# Shaping a minibinder against a DUF2007 domain-containing protein

The binder covers a mostly helical surface of its target, a DUF2007 domain-containing protein from Bacteroidota, where nonpolar side chains lie among polar and charged ones.

Target sequence: MKEQGWSLVFSTDKPFEAEIIKQMLSTNGIEAVVLNKRDSSYPSIGEAEIYVTPEDETKAKKLIEGL

Starting binder, 94 residues: SLSDAELERRLLEALFKAFMAAKRAKALGRETPELAYAKRDFKRLVAENGVDPTELNRELERMLAAVRRNLNEAFRIYIRLLKLIEEGVRRRRQ

Predicted complex (target, then binder):
Amino acid sequence: MKEQGWSLVFSTDKPFEAEIIKQMLSTNGIEAVVLNKRDSSYPSIGEAEIYVTPEDETKAKKLIEGL
Amino acid sequence: SLSDAELERRLLEALFKAFMAAKRAKALGRETPELAYAKRDFKRLVAENGVDPTELNRELERMLAAVRRNLNEAFRIYIRLLKLIEEGVRRRRQ
């Protein structure tokens, strides 16, 4: 069954911080998507957000806290 | 000279590129021109823009060495480098 939603687990004003956290999550078997709000139709201050599936939310948050 | 925001953005990009280059070099089992260039580019940005190189360059080398041995340590050093870059850029003199 395919997950319908994504859970926000991290946000930052530094897109390259988001990219390294995505790499760390991938190393731990967690698929993550980075949304860079600066590239959207709704310009922002360059915030980047990391989403995982709801199944992975708790594990992802714990891994991020250990950084 | 570059603004603080522009310099920080370029340093963060260079840091990420160096990290990824180190991962690729590890996969190839040898140093690569890509990794050598990425390290040089980061250090050049630091030196040319009046940022104190001492701790930044040391922590960069520590991070890149950790990519080969302990990725969890490499991620932790990377996060520390983000803070050191922000602080180093803020403290520089034109």
């Amino acid at each position: 069954m395919k997950e319908q939603g994504w859970s926000l687990v991290f946000s930052t004003d530094k897109p390259f911080e988001a990219e390294i956290i995505k790499q760390m999550l991938s190393t731990n078997g967690i698929e993550a998507v980075v949304l860079n709000k600066r590239d959207s139709s709704y310009p922002s201050i360059g915030e980047a957000e990391i989403y995982v599936t709801p199944e992975d939310e708790t594990k992802a948050k714990k891994l991020i806290e250990g950084l | 000279s570059l603004s603080d925001a522009e310099l920080e953005r370029r340093l963060l990009e260079a840091l990420f590129k160096a990290f990824m280059a180190a991962k690729r070099a590890k996969a190839l089992g040898r140093e690569t021109p890509e990794l050598a260039y990425a390290k040089r580019d980061f250090k050049r940005l630091v030196a040319e823009n009046g940022v104190d190189p001492t701790e930044l360059n040391r922590e960069l080398e520590r991070m890149l060495a950790a990519v080969r041995r302990n990725l969890n340590e490499a991620f932790r050093i990377y996060i520390r480098l983000l803070k050191l870059i922000e602080e180093g850029v803020r403290r520089r003199r034109q």

The binder meets this surface with helices 1 and 4. All structures and outcomes here are computed, and none has been confirmed by experiment. Each trial changes the parent, meaning the best binder so far.

## Trial 1

What does R9Q do in binder helix 1?

Result: R9Q is expected to leave affinity about the same, so the parent stays. Binder Arg9 lies near the similarly charged target Arg38, while glutamine only grazes target Phe16. Removing that possible repulsion seems to matter little.

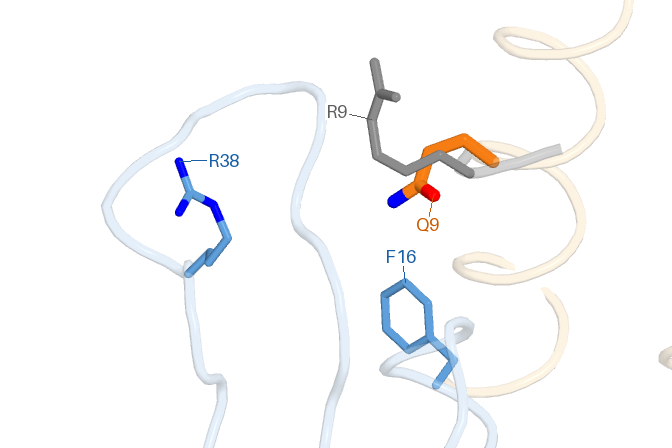
R9Q, with the old side chain in gray, the new one in orange, and target Phe16 and Arg38 in blue. Here and below, any dashes link polar atoms that lie close in one sampled model; some don't hold up in repeat predictions, and the text doesn't count them.

## Trial 2

How does L12D, in helix 1, affect the design?

Result: L12D is expected to enhance affinity greatly and is carried forward. Binder Leu12 rests against target Lys14 and Phe16, and aspartate keeps only the Phe16 contact. A small acidic group may suit the lysine's surroundings better than leucine does, although no salt bridge between them appears.

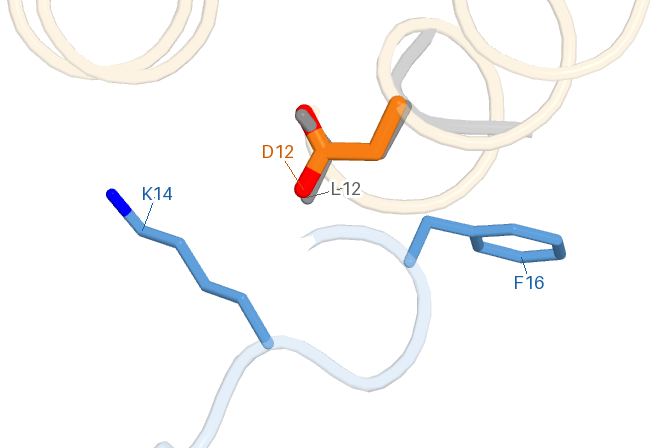
L12D beside target Lys14 and Phe16.

## Trial 3

What happens with F16Y+L71F, in helices 1 and 4?

Result: The pair is expected to reduce affinity and is dropped. Binder Phe16 touches target Phe16, Glu19 and Ile20, whereas tyrosine loses Ile20. Binder position 71 meets target Thr27 before and after. The lost nonpolar contact may matter, but this trial cannot separate the changes.

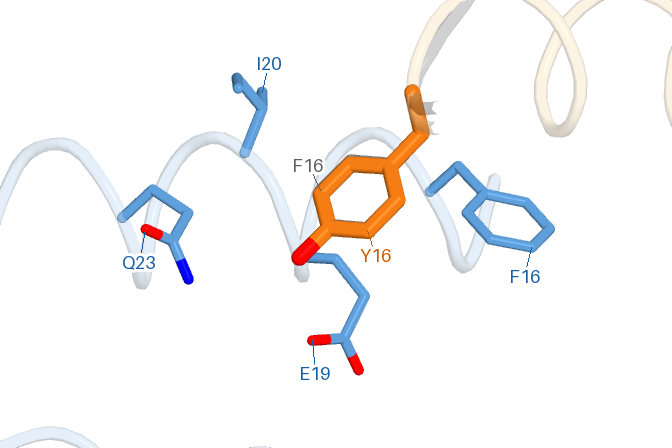
F16Y with target Phe16, Glu19, Ile20 and Gln23.

## Trial 4

How does E13V fare in helix 1?

Result: A large reduction in affinity is expected, so binder Glu13 stays. Both side chains lie against target Phe16, but with valine present, binder Phe16 loses target Ile20. Valine branches close to the backbone and favors helices less, which may shift the neighboring packing.

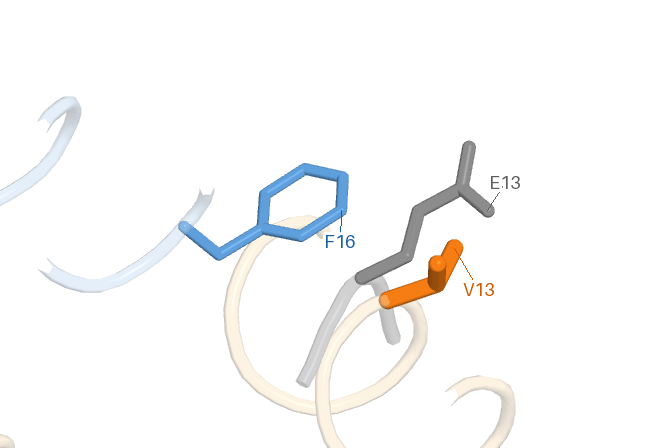
E13V next to target Phe16.

## Trial 5

What follows from F19I in helix 1?

Result: F19I is expected to reduce affinity and is set aside. Isoleucine keeps the ring's contact with target Ile20. On helix 4, however, binder Phe75 loses target Thr27, and binder Ile79 trades target Leu67 for Glu17. The branched shape may alter how the helices sit on the target.

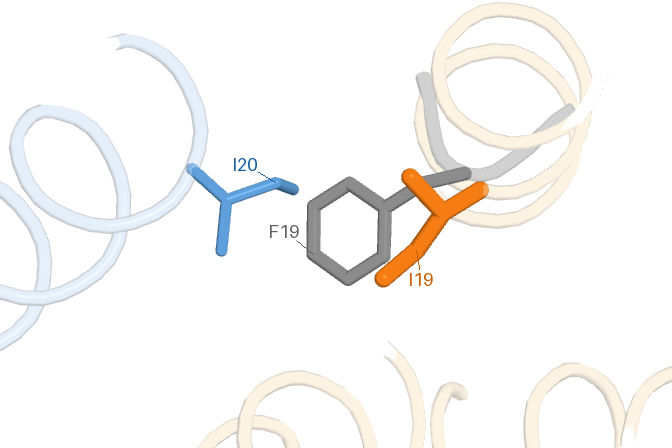
F19I and target Ile20.

## Trial 6

What is the effect of M20K in helix 1?

Result: Lysine is expected to reduce affinity, and the parent stands. Binder Met20 leans on target Gln23, whereas lysine finds no lasting partner. Its charged tip probably prefers water to this surface.

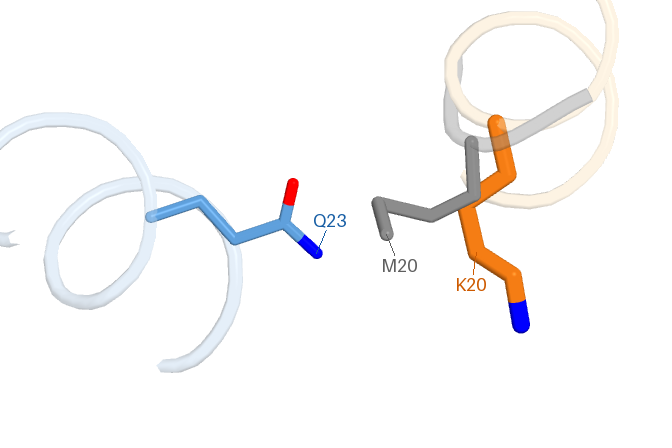
M20K near target Gln23.

## Trial 7

How does F19M, in helix 1, compare with the parent?

Result: Little change in affinity is expected, and binder Phe19 is retained. Methionine meets target Ile20 as the ring does, so an aromatic group seems unnecessary. Its flexible chain may fit where the branched isoleucine fits less well.

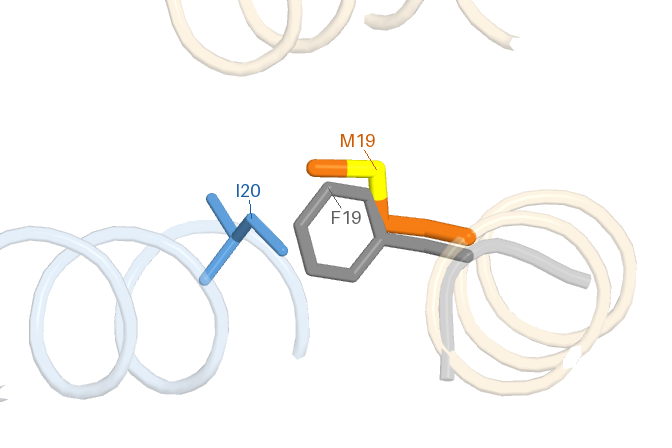
F19M alongside target Ile20.

## Trial 8

What does F75I do in helix 4?

Result: F75I is expected to reduce affinity sharply and is rejected. Binder Phe75 spans target Ile20, Gln23, Met24 and Thr27. With isoleucine, the binder cannot be placed reliably, so its new contacts are unknown. The smaller side chain plausibly fails to cover this broad patch.

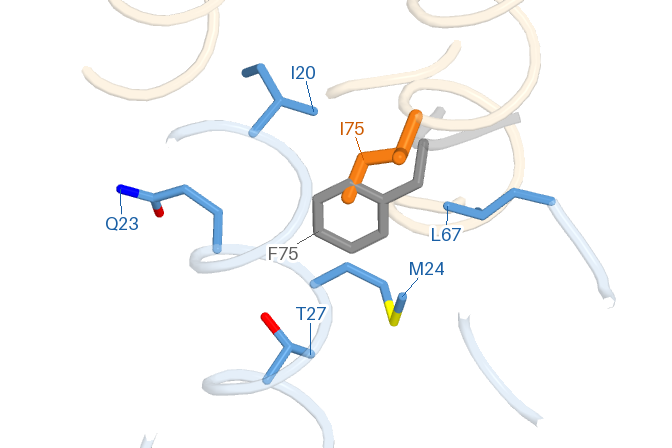
F75I with target Ile20, Gln23, Met24, Thr27 and Leu67.

## Trial 9

What comes of F16L+R76E, in helices 1 and 4?

Result: Together they are expected to reduce affinity greatly, and neither is kept. In the parent, binder Phe16 contacts target Phe16, Glu19 and Ile20, while binder Arg76 lies against target Leu67. The variant has no dependable binding arrangement. Losing the ring, reversing the charge, or both could be responsible.

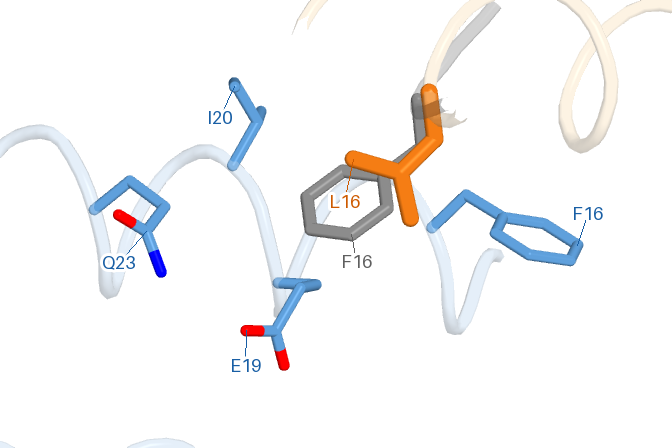
F16L among target Phe16, Glu19, Ile20 and Gln23.

## Trial 10

How does the design respond to F16V in helix 1?

Result: A steep reduction in affinity is expected, so the parent remains. The ring's contacts with target Phe16, Glu19 and Ile20 give way to an uncertain placement of the whole binder. Valine is probably too short to reach across those residues.

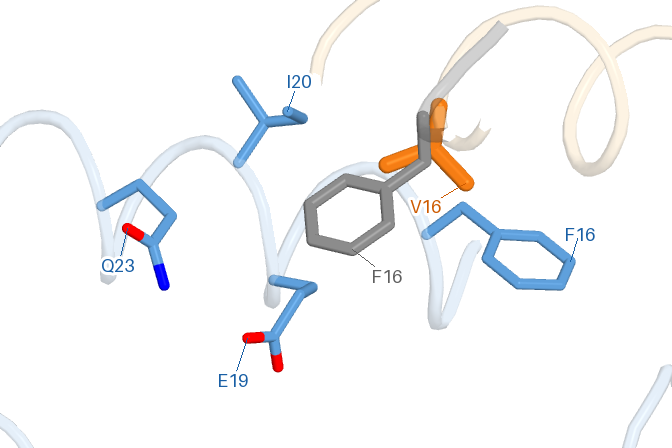
F16V with target Phe16, Glu19, Ile20 and Gln23.

## Trial 11

What happens with R9T+K23R, both in helix 1?

Result: This pair is expected to enhance affinity, and both changes enter the parent. Binder position 9 has no persistent contact in either design, and binder Arg23 keeps the lysine's hydrogen bond to target Gln23. Elsewhere, binder Asn72 gains a hydrogen bond to target Asn28, while binder Asp12 and Met20 lose target Phe16 and Gln23, respectively. The new bond may help, but neither change can be credited alone.

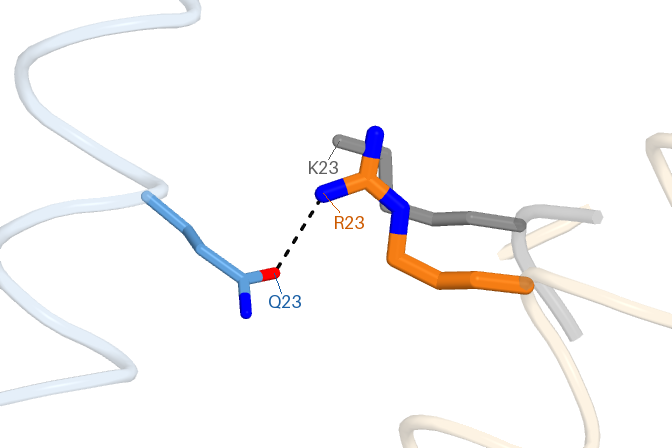
K23R beside target Gln23.

## Trial 12

What does F16Y do by itself in helix 1?

Result: Affinity is expected to stay roughly level, and the change is not adopted. Tyrosine preserves the contacts with target Phe16, Glu19 and Ile20 and adds a hydrogen bond to target Gln23, without evident benefit. This casts suspicion on L71F in trial 3, although the parent differs.

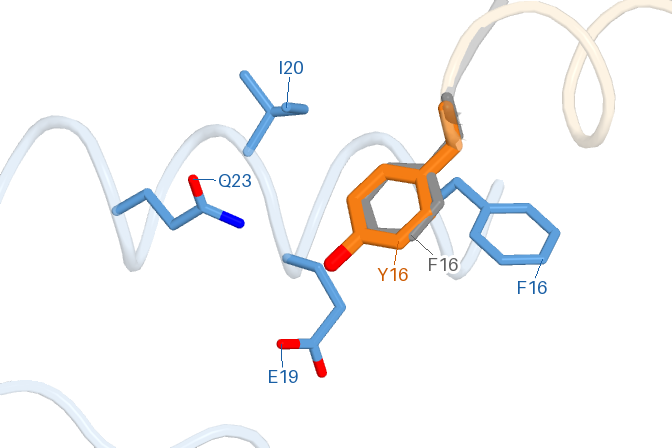
F16Y amid target Phe16, Glu19, Ile20 and Gln23.

## Trial 13

How does E13W+F75L fare, in helices 1 and 4?

Result: The combination is expected to reduce affinity severely and is discarded. In the parent, binder Glu13 touches target Phe16, and binder Phe75 covers target Ile20, Gln23, Met24 and Thr27. The variant's placement is too uncertain to assign contacts. Trial 8 makes the lost ring a plausible cause, but the bulky tryptophan may contribute.

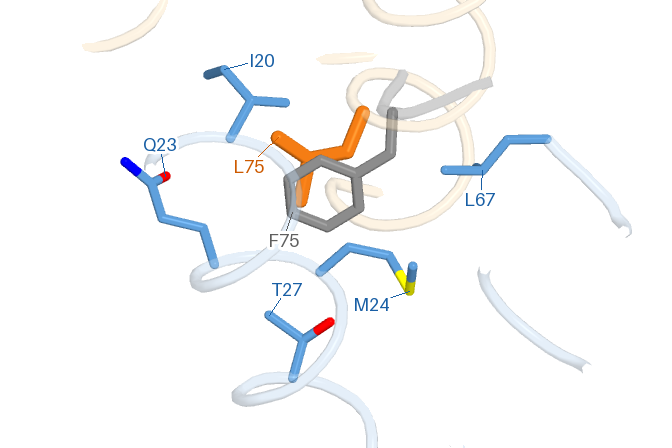
F75L with target Ile20, Gln23, Met24, Thr27 and Leu67.

## Trial 14

What is the effect of L71H+I79Y in helix 4?

Result: Greatly reduced affinity is expected, leaving the parent in place. Binder Leu71 only brushes target Thr27, while binder Ile79 sits against target Glu17 and Leu67. No reliable complex emerges for the variant. Tyrosine may crowd the interface, though its effect cannot be separated from the histidine's.

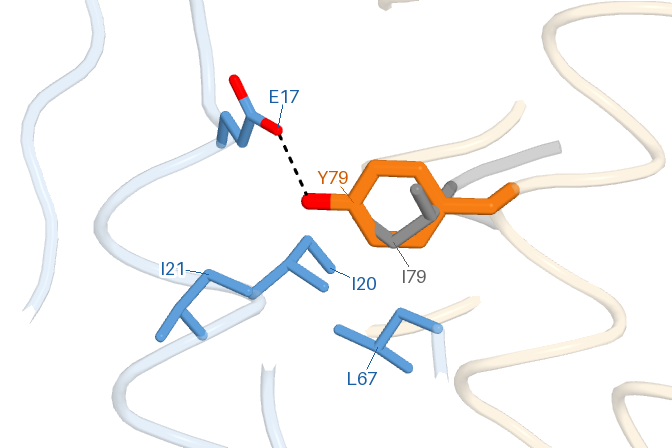
I79Y near target Glu17, Ile20, Ile21 and Leu67.

## Trial 15

What does F16L do by itself in helix 1?

Result: F16L is expected to reduce affinity greatly and is dropped. Without the ring that meets target Phe16, Glu19 and Ile20, the binder again has no well-defined position, this time without R76E. Since tyrosine is tolerated while leucine and valine are not, the site appears to need a broad aromatic face.

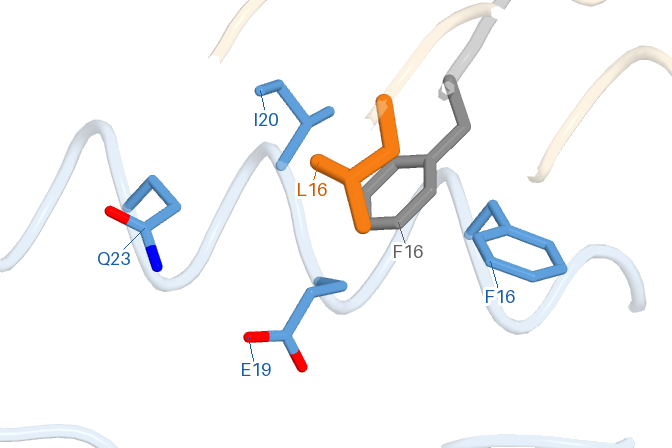
F16L with target Phe16, Glu19, Ile20 and Gln23.

## Trial 16

How does L82R, in helix 4, affect the design?

Result: Arginine is expected to reduce affinity sharply, so binder Leu82 stays. It keeps leucine's contact with target Glu17 and adds a salt bridge to it, while binder Met20 regains target Gln23. Yet it also presses against target Lys14, bringing positive charges together. That repulsion, or the added bulk, may outweigh the gains.

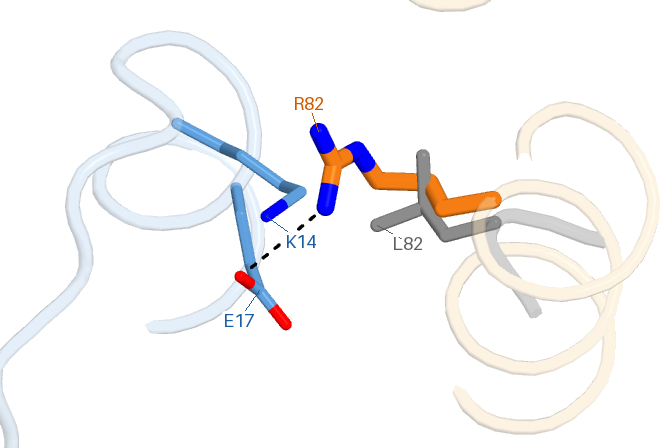
L82R beside target Lys14 and Glu17.

## Trial 17

What follows from Y78F in helix 4?

Result: Y78F is expected to enhance affinity and joins the parent. Either ring rests on target Ile20. With phenylalanine, binder Asp12 regains target Phe16, and binder Phe16 and Met20 both touch target Gln23, though the hydrogen bond from binder Asn72 to target Asn28 disappears. Removing a hydroxyl near a nonpolar patch may let helix 1 settle closer.

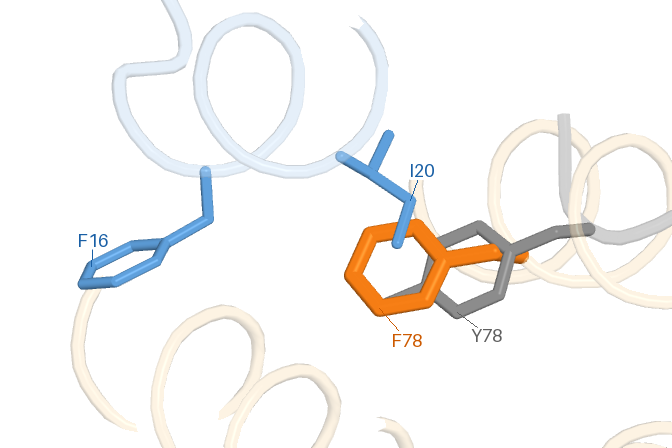
Y78F with target Phe16 and Ile20.

## Trial 18

What comes of D12L+R23K, both in helix 1?

Result: Restoring these starting residues is expected to reduce affinity greatly, and the parent is kept. Binder Leu12 touches target Lys14 as well as Phe16, and binder Lys23 retains the hydrogen bond to target Gln23. Binder Glu86 gains packing against target Lys14, while binder Ile79 loses target Glu17. Trial 2 points toward the loss of aspartate, but R23K is not tested alone.

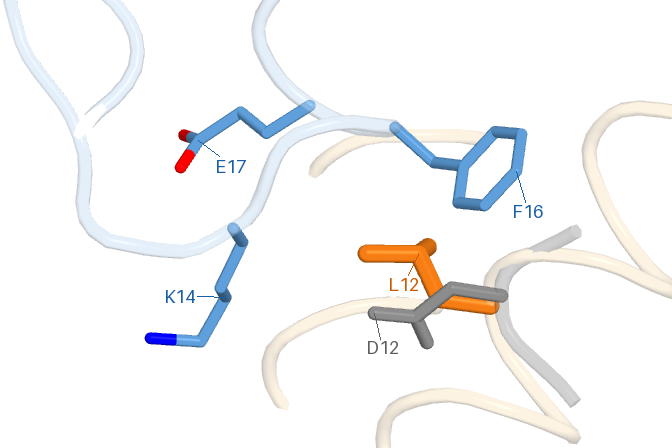
D12L near target Lys14, Phe16 and Glu17.

## What this target wants from a binder

The best design carries R9T+L12D+K23R+Y78F and is expected to have much higher affinity than the start.

Final sequence: SLSDAELETRLDEALFKAFMAARRAKALGRETPELAYAKRDFKRLVAENGVDPTELNRELERMLAAVRRNLNEAFRIFIRLLKLIEEGVRRRRQ

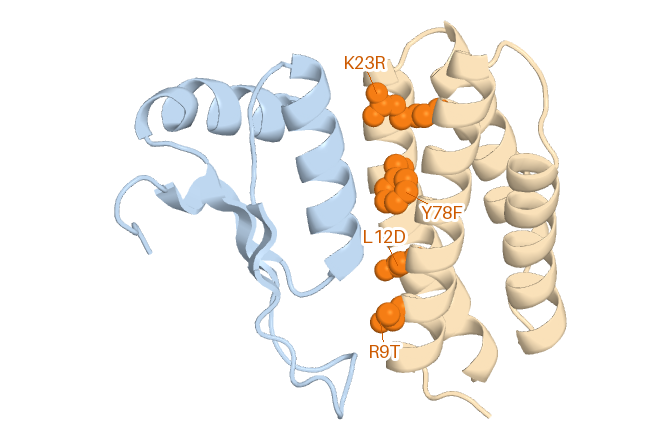
The final complex, with the target in pale blue, the binder in pale orange, and side chains that differ from the start as orange spheres.

The predictions favor an aromatic core around target Ile20. Binder Phe16 and Phe75 appear to carry it: position 16 also accepts tyrosine, but every variant with an aliphatic residue at either site fares far worse. Beside them, binder position 19 takes phenylalanine or methionine, and position 78 prefers phenylalanine to tyrosine.

Around this core, the favored binder keeps nonpolar Met20, Leu71, Ile79 and Leu82. Its polar rim places Asp12 and Glu13 against target Phe16. Binder Arg23, tested as a gain only together with Thr9, hydrogen-bonds to target Gln23, and binder Glu86, never varied, forms a salt bridge with target Lys14.

The predictions argue against leucine at binder position 12, valine at 13, isoleucine at 19 and lysine at 20. They also disfavor arginine at binder position 82, where a salt bridge to target Glu17 comes with a like charge beside target Lys14.